Tuning a minibinder against a CdiI immunity protein

The target was a CdiI immunity protein domain-containing protein from Roseospira, possibly just one domain of it: MAAFPHLDQLFGGYLHQDFDAVHGSFEEAVADFARTDPSRVEPLRQEMTRFLAHYGADADAEYTRRYGGDIALAAPDETAAALFGEIDALLVAAR

The starting design was an 83-residue minibinder: SRLEGLSARERRRYRRERLKAILRTGNPAALAQFVEEVYPEEEQRKIYERLLERLKLLAEVAKDPKKRKMYERLIEFIRRKLQ

Predicted starting complex, target first:
């Protein structure tokens, strides 16, 4: 079973469903993840690439199983790849 | 509409936050309002079909019975909508 500990930390610690007291916080949460421990930025970026490569056509389903309860994908153009691209840009901006 | 004048990034953020709130409460009326507000009528059936698929996955793996019940409520609503 493939492991993604930095994705788990991001969603479990910063983007989880029970973190709902922080309204409009997606971008702030990603920035806070990066600023709290900058050394985990590159490992997270590598995990996002590895996740997409590993699951290929199954990436959206696997994303949904692991993280979709925190940030759901709804529209046809809303994919794990697109979301990870948004996260990647925010990580780079926060460095 | 509420999406008028928003950038593509701002529209994605709005959709994401609305859907998060809907999934947290399991509120079918809020889901219907979201779909009608955000998507053109010709896309709405596909949106409901995609949401149904993803809600089934969420219900299958949910460990919290309260969350599973909320997902199941939305699933039943969508099934009736697509009937």
């Amino acid at each position: 079973m493939a492991a993604f500990p930095h994705l788990d930390q991001l969603f479990g610690g910063y983007l989880h469903q029970d973190f709902d007291a922080v309204h409009g916080s997606f971008e702030e949460a990603v920035a806070d993840f990066a600023r709290t421990d900058p050394s985990r930025v590159e490992p997270l970026r590598q995990e996002m690439t590895r996740f997409l490569a590993h699951y290929g056509a199954d990436a959206d389903a696997e994303y949904t199983r692991r993280y979709g309860g925190d940030i759901a994908l709804a529209a046809p153009d809303e994919t794990a790849a697109a979301l990870f691209g948004e996260i990647d840009a925010l990580l780079v901006a926060a460095r | 509409s509420r999406l008028e004048g928003l950038s593509a990034r701002e529209r994605r953020r709005y959709r994401r936050e609305r859907l998060k709130a809907i999934l947290r409460t399991g509120n079918p009326a809020a889901l219907a309002q979201f779909v009608e507000e955000v998507y053109p009528e010709e896309e709405q059936r596909k949106i409901y079909e995609r949401l149904l698929e993803r809600l089934k996955l969420l219900a299958e793996v949910a460990k919290d019975p309260k969350k599973r019940k909320m997902y199941e409520r939305l699933i039943e609503f969508i099934r009736r909508k697509l009937q």

All structures and outcomes here were computed, so each ranking is a model's prediction of binding, with no measurement behind it.

The site combined a mostly nonpolar target loop, Ile71 to Pro76, with a neighboring helix and several acidic side chains. The binder's third helix lay along that loop and helix, while its first helix offered arginines to the target's Asp18, Asp20, Glu27, Glu78 and Glu86. Each step mutated the working design, meaning the best binder so far.

Step 1 changed Arg12 to His in the first helix and Leu51 to His in the third. It ranked far lower. Arg12 had formed a salt bridge with target Glu86, and Leu51 had rested on target Ala74. Histidine, polar and mostly uncharged, is probably a poor substitute for either, but the model could not place this variant reliably.

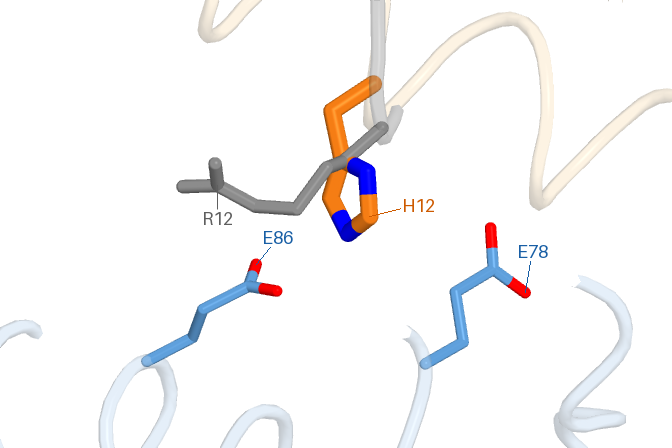
Arg12 to His, overlaid on the earlier pose near target Glu78 and Glu86, with the old side chain gray, the new one orange and target residues blue. Only one of the repeated predictions is pictured each time, with dashes for its possible hydrogen bonds; the description keeps to bonds found in a majority of the models.

Step 2 combined Lys20 to Glu, Leu57 to Phe and Leu58 to Tyr, for a large predicted loss. Lys20 had touched target Gln17, and the two third-helix leucines had covered target Ala61, Thr64 and Gly68. No dependable pose emerged. Reversing a charge near an acidic surface could have hurt, as could crowding the target helix with rings.

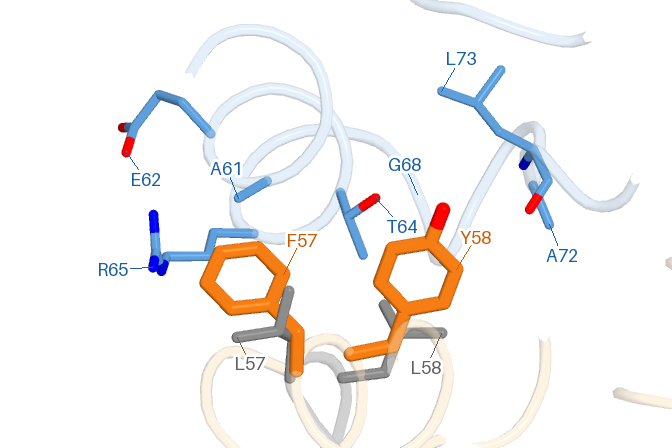
Leu57 to Phe and Leu58 to Tyr, overlaid on the earlier pose beside target Ala61, Thr64, Arg65 and Gly68.

Step 3 changed Glu43 to Leu and Arg54 to Gln, both in the third helix. The calculation favored the pair, and it became the working design. Gln54 gave up a salt bridge to target Asp60 but stayed against Thr64 and Leu73, keeping a hydrogen bond to the Leu73 backbone. Binder Arg50 gained bonds to the target backbone at Leu73 and Glu78. Position 43 made no lasting contact before or after, though neither mutation can be credited alone.

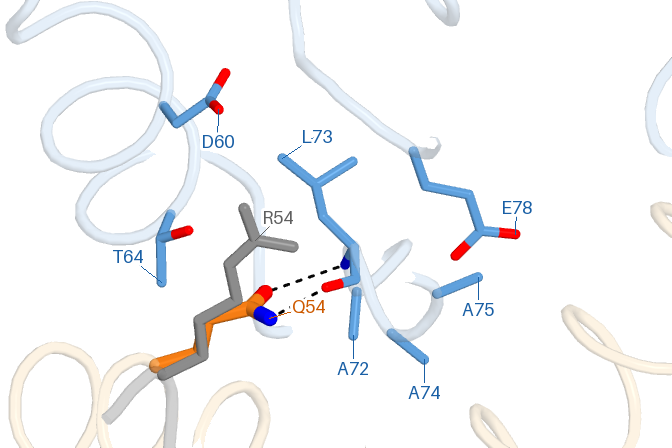
Arg54 to Gln near target Asp60, Thr64 and Leu73.

In step 4, Lys67 to Ser in the fourth helix was strongly disfavored. The lysine had only grazed target Gln17, yet without it the binder's placement became uncertain. So light a contact does not explain the result.

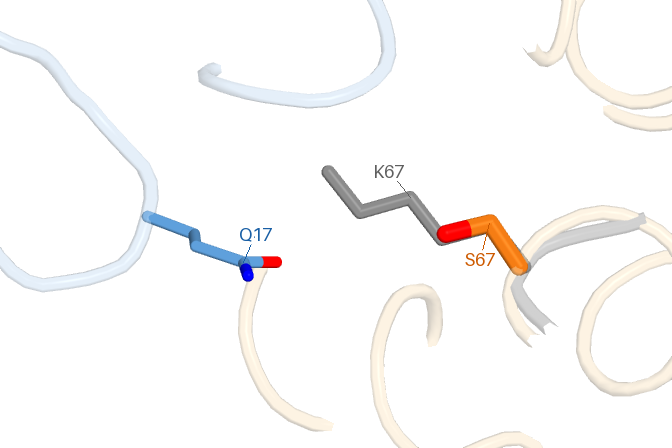
Lys67 to Ser, overlaid on the earlier pose near target Gln17.

Step 5, Arg16 to Pro, ranked far lower. The arginine had lain against target Ile71 and paired with Glu86, and the variant had no convincing pose. Proline removes the charge and lacks the backbone NH that a helix relies on, so it may also have distorted the first helix.

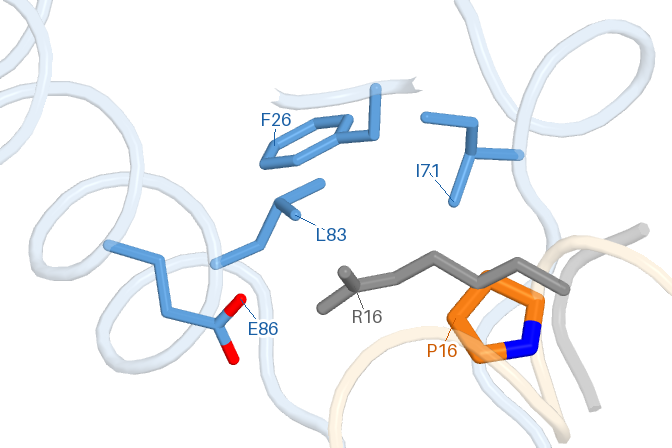
Arg16 to Pro among target Phe26, Ile71, Leu83 and Glu86.

Step 6 made three mutations, Lys46 to Tyr, Lys67 to Met and Tyr71 to Lys, and the predicted loss was large. Binder Lys46 had leaned on target Pro76, while the fourth helix's Lys67 and Tyr71 had brushed target Gln17 and Gly69. With no trustworthy complex to inspect, the cause remained open.

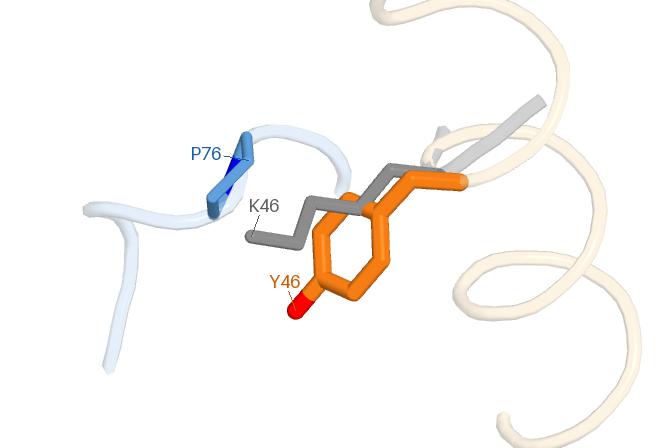
Lys46 to Tyr, overlaid on the earlier pose beside target Pro76.

Step 7 tried Leu23 to Ile, Ile47 to Val and Lys67 to His, which together ranked lower. In the third helix, Ile47 had sat against target Ala75 and Pro76. The shorter valine only skimmed them, and binder Lys46 lost touch with Pro76 too. Contacts at positions 23 and 67 stayed faint, so thinner coverage of the loop is one plausible cause.

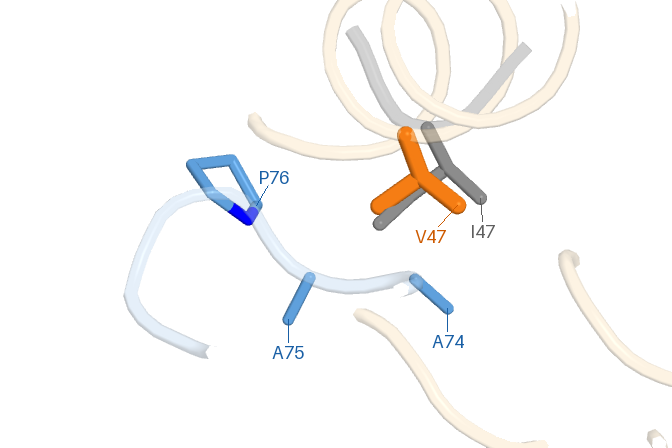
Ile47 to Val beside target Ala74, Ala75 and Pro76.

Step 8 paired Leu23 to Ala with Gln54 to Arg, and the calculation strongly disfavored it. Arg54 recovered the salt bridge to target Asp60 but lost the Thr64 contact and the Leu73 backbone bond. In the first helix, Ala23 no longer reached the target, and Arg15, Arg16 and Arg24 each lost an interaction, although others appeared. Restoring a salt bridge evidently did not offset the other changes.

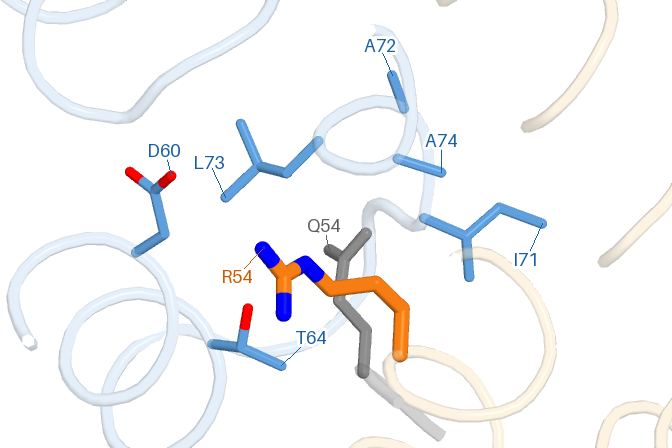
Gln54 to Arg near target Asp60, Thr64 and Leu73.

In step 9, Arg16 to Ala and Arg24 to Ser brought a large predicted loss. Ala16 scarcely reached target Ile71 and could not pair with Glu86. Ser24 touched target Gln17 but lost the bond to its backbone and the salt bridges to Asp18 and Asp20. The first helix probably needed long, positive side chains to engage these acids.

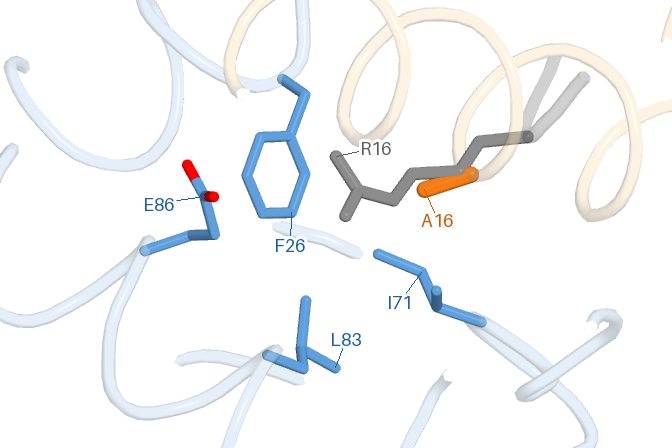
Arg16 to Ala among target Phe26, Ile71, Leu83 and Glu86.

Step 10, Arg16 to Leu with Arg50 to Trp, ranked far lower. Leucine could not replace the salt bridge to target Glu86, and a bulky tryptophan was unlikely to reproduce Arg50's bonds to the target backbone at Leu73, Ala75 and Glu78. The model settled on no clear arrangement, and either change could be responsible.

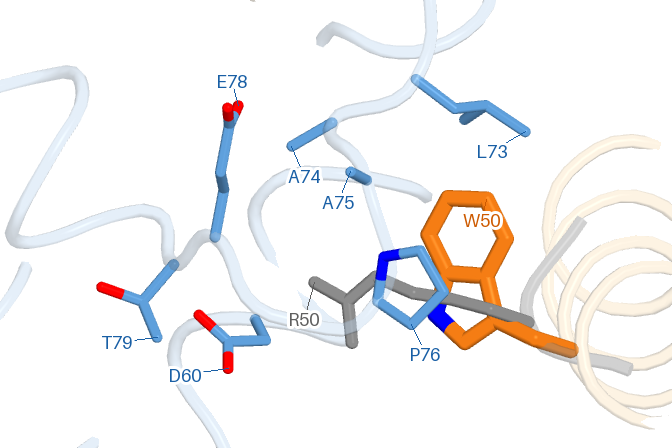
Arg50 to Trp beside target Leu73, Ala75, Pro76 and Glu78.

Step 11 changed only Leu51 to Glu and was heavily disfavored. The leucine had covered target Ala74, whose methyl group offers nothing to a carboxylate. The cost of burying a charge there is a likely reason, though the variant's pose was too uncertain to show it.

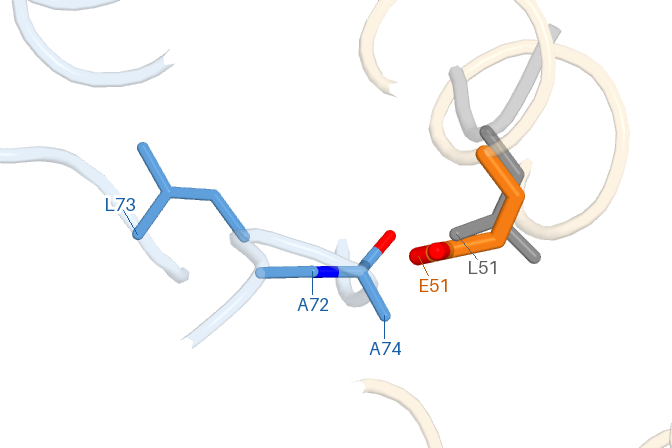
Leu51 to Glu, overlaid on the earlier pose near target Ala72, Leu73 and Ala74.

Step 12 introduced Arg16 to Ile and Lys67 to Asn, at a large predicted loss. It removed the charge facing target Glu86 and shortened the side chain near target Gln17, leaving no reliable pose. Both positions had already proved sensitive when mutated singly.

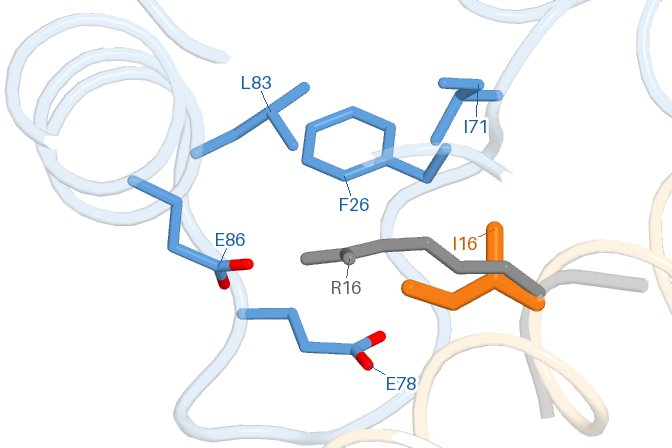
Arg16 to Ile, overlaid on the earlier pose near target Phe26, Ile71, Glu78 and Glu86.

Step 13, Arg50 to Met in the third helix, gave a predicted gain and was carried forward. Methionine traded the backbone hydrogen bonds for nonpolar contact with target Ala75 and Pro76. Around target Ala74, binder Leu19 gained a contact and Tyr39 a backbone hydrogen bond, while Leu51 lost its contact. A flexible, greasy chain may have let the binder settle better around this loop.

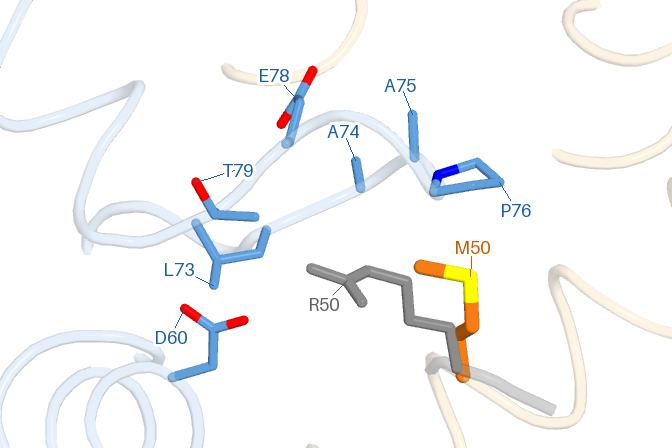
Arg50 to Met beside target Ala74, Ala75, Pro76 and Glu78.

In step 14, Met50 to Lys ranked far lower. Lysine lay against target Leu73 and Ala75 and bonded to the backbone of Ala75 and Glu78. However, the Pro76 contact disappeared, as did binder Tyr39's bond to target Ala74. In this setting, the new polar bonds apparently did not repay those losses.

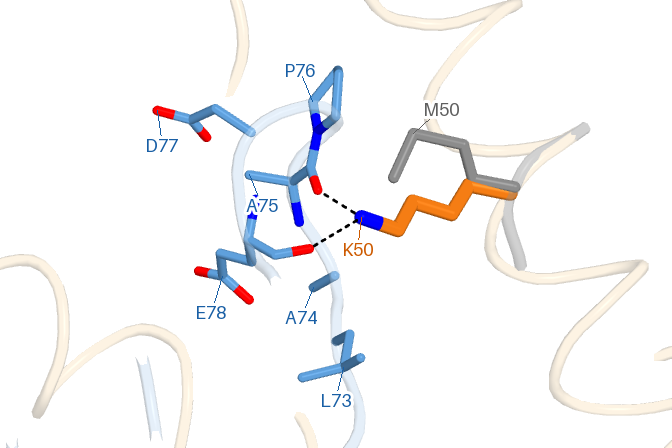
Met50 to Lys along the target loop from Leu73 to Glu78.

Step 15 combined Arg15 to Ala, Tyr39 to Trp and Met50 to Lys. It ranked higher and became the working design. Ala15 gave up a salt bridge to target Glu78, while Trp39, in a binder loop, laid its broad ring on target Ala75 and Pro76. Lys50 now reached target Pro76 as well as Leu73 and Ala75, and bonded to the Glu78 backbone. Binder Arg12, Arg13 and Arg16 added contacts with target Ala75, Glu27 and Phe26, respectively. Since Lys50 alone had been disfavored, one or both companions presumably made the difference.

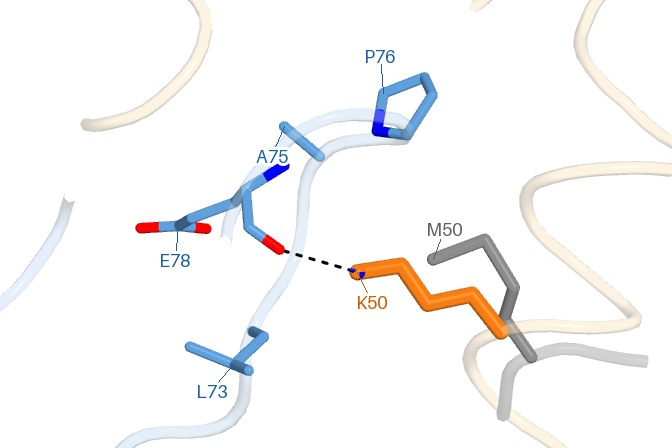
Met50 to Lys beside target Leu73, Ala75, Pro76 and Glu78.

Step 16 changed Ile47 to Arg, which the calculation strongly disfavored. Arginine gained a hydrogen bond to the target's Ala74 backbone but left Pro76, and binder Arg16 and Lys50 lost contact with target Phe26 and Leu73. A long, charged chain seems to have suited this nonpolar patch less well than isoleucine.

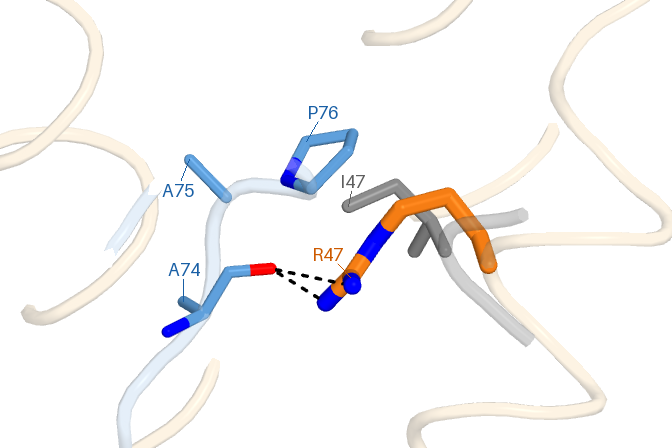
Ile47 to Arg beside target Ala74, Ala75 and Pro76.

Step 17 brought together Glu4 to Asp, Gln54 to Asp and Lys66 to Arg, for a predicted loss. Binder positions 4 and 66 had no persistent contacts in either form. Asp54 still touched target Thr64 but lost Leu73 and its backbone bond. Aspartate is shorter than glutamine and its charged side chain cannot donate a hydrogen bond, making it the likeliest cause, though it was not tested alone.

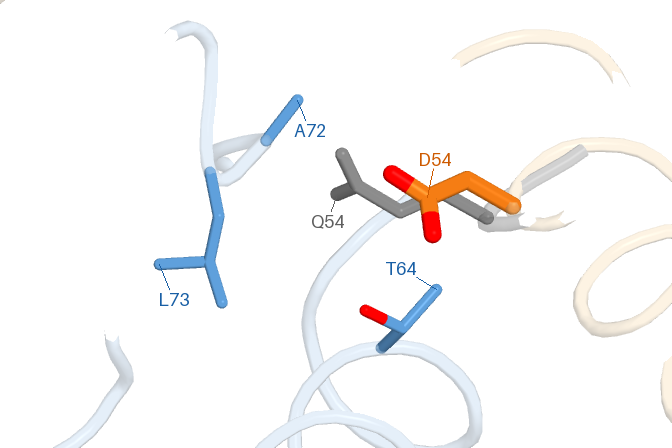
Gln54 to Asp near target Thr64, Ala72 and Leu73.

The best design overall came from step 15 and ranked far higher than the start. Its net mutations were Arg15 to Ala, Tyr39 to Trp, Glu43 to Leu, Arg50 to Lys and Arg54 to Gln, and its interface was predicted with confidence.

Its sequence was: SRLEGLSARERRRYARERLKAILRTGNPAALAQFVEEVWPEELQRKIYEKLLEQLKLLAEVAKDPKKRKMYERLIEFIRRKLQ

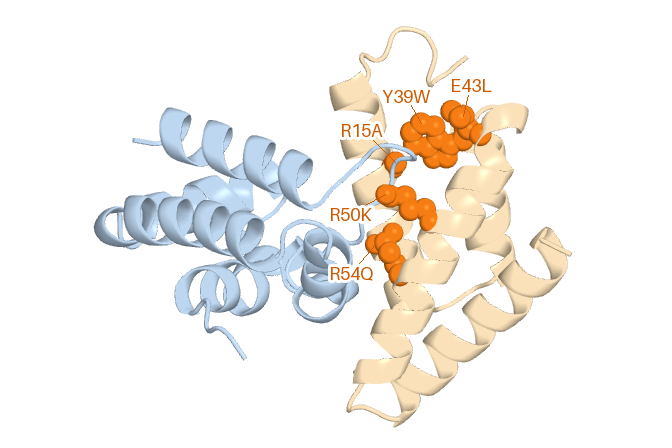
The final complex, with the target pale blue, the binder pale orange and side chains that differ from the start as orange spheres.

Against this target, the predictions favored a positive first helix, with Arg12, Arg13 and Arg16 facing target Glu27, Glu78 and Glu86, and Lys20 and Arg24 near target Asp20. They also favored nonpolar cover for the target loop: binder Leu19 on Ala72 and Ala74, and binder Trp39, Leu43 and Ile47 around Ala75 and Pro76. Position 50 did best when it reached that proline, as methionine or, alongside Ala15 and Trp39, as lysine. The higher-ranked designs used Gln54 to bond to the target's Leu73 backbone and kept Leu57 and Leu58 against the target helix.

The calculation disfavored arginine at binder position 47, glutamate at 51, and every variant that replaced Arg16 or Lys67. Extra salt bridges and hydrogen bonds did not guarantee a predicted gain, particularly when contact with the target's Pro76 was lost.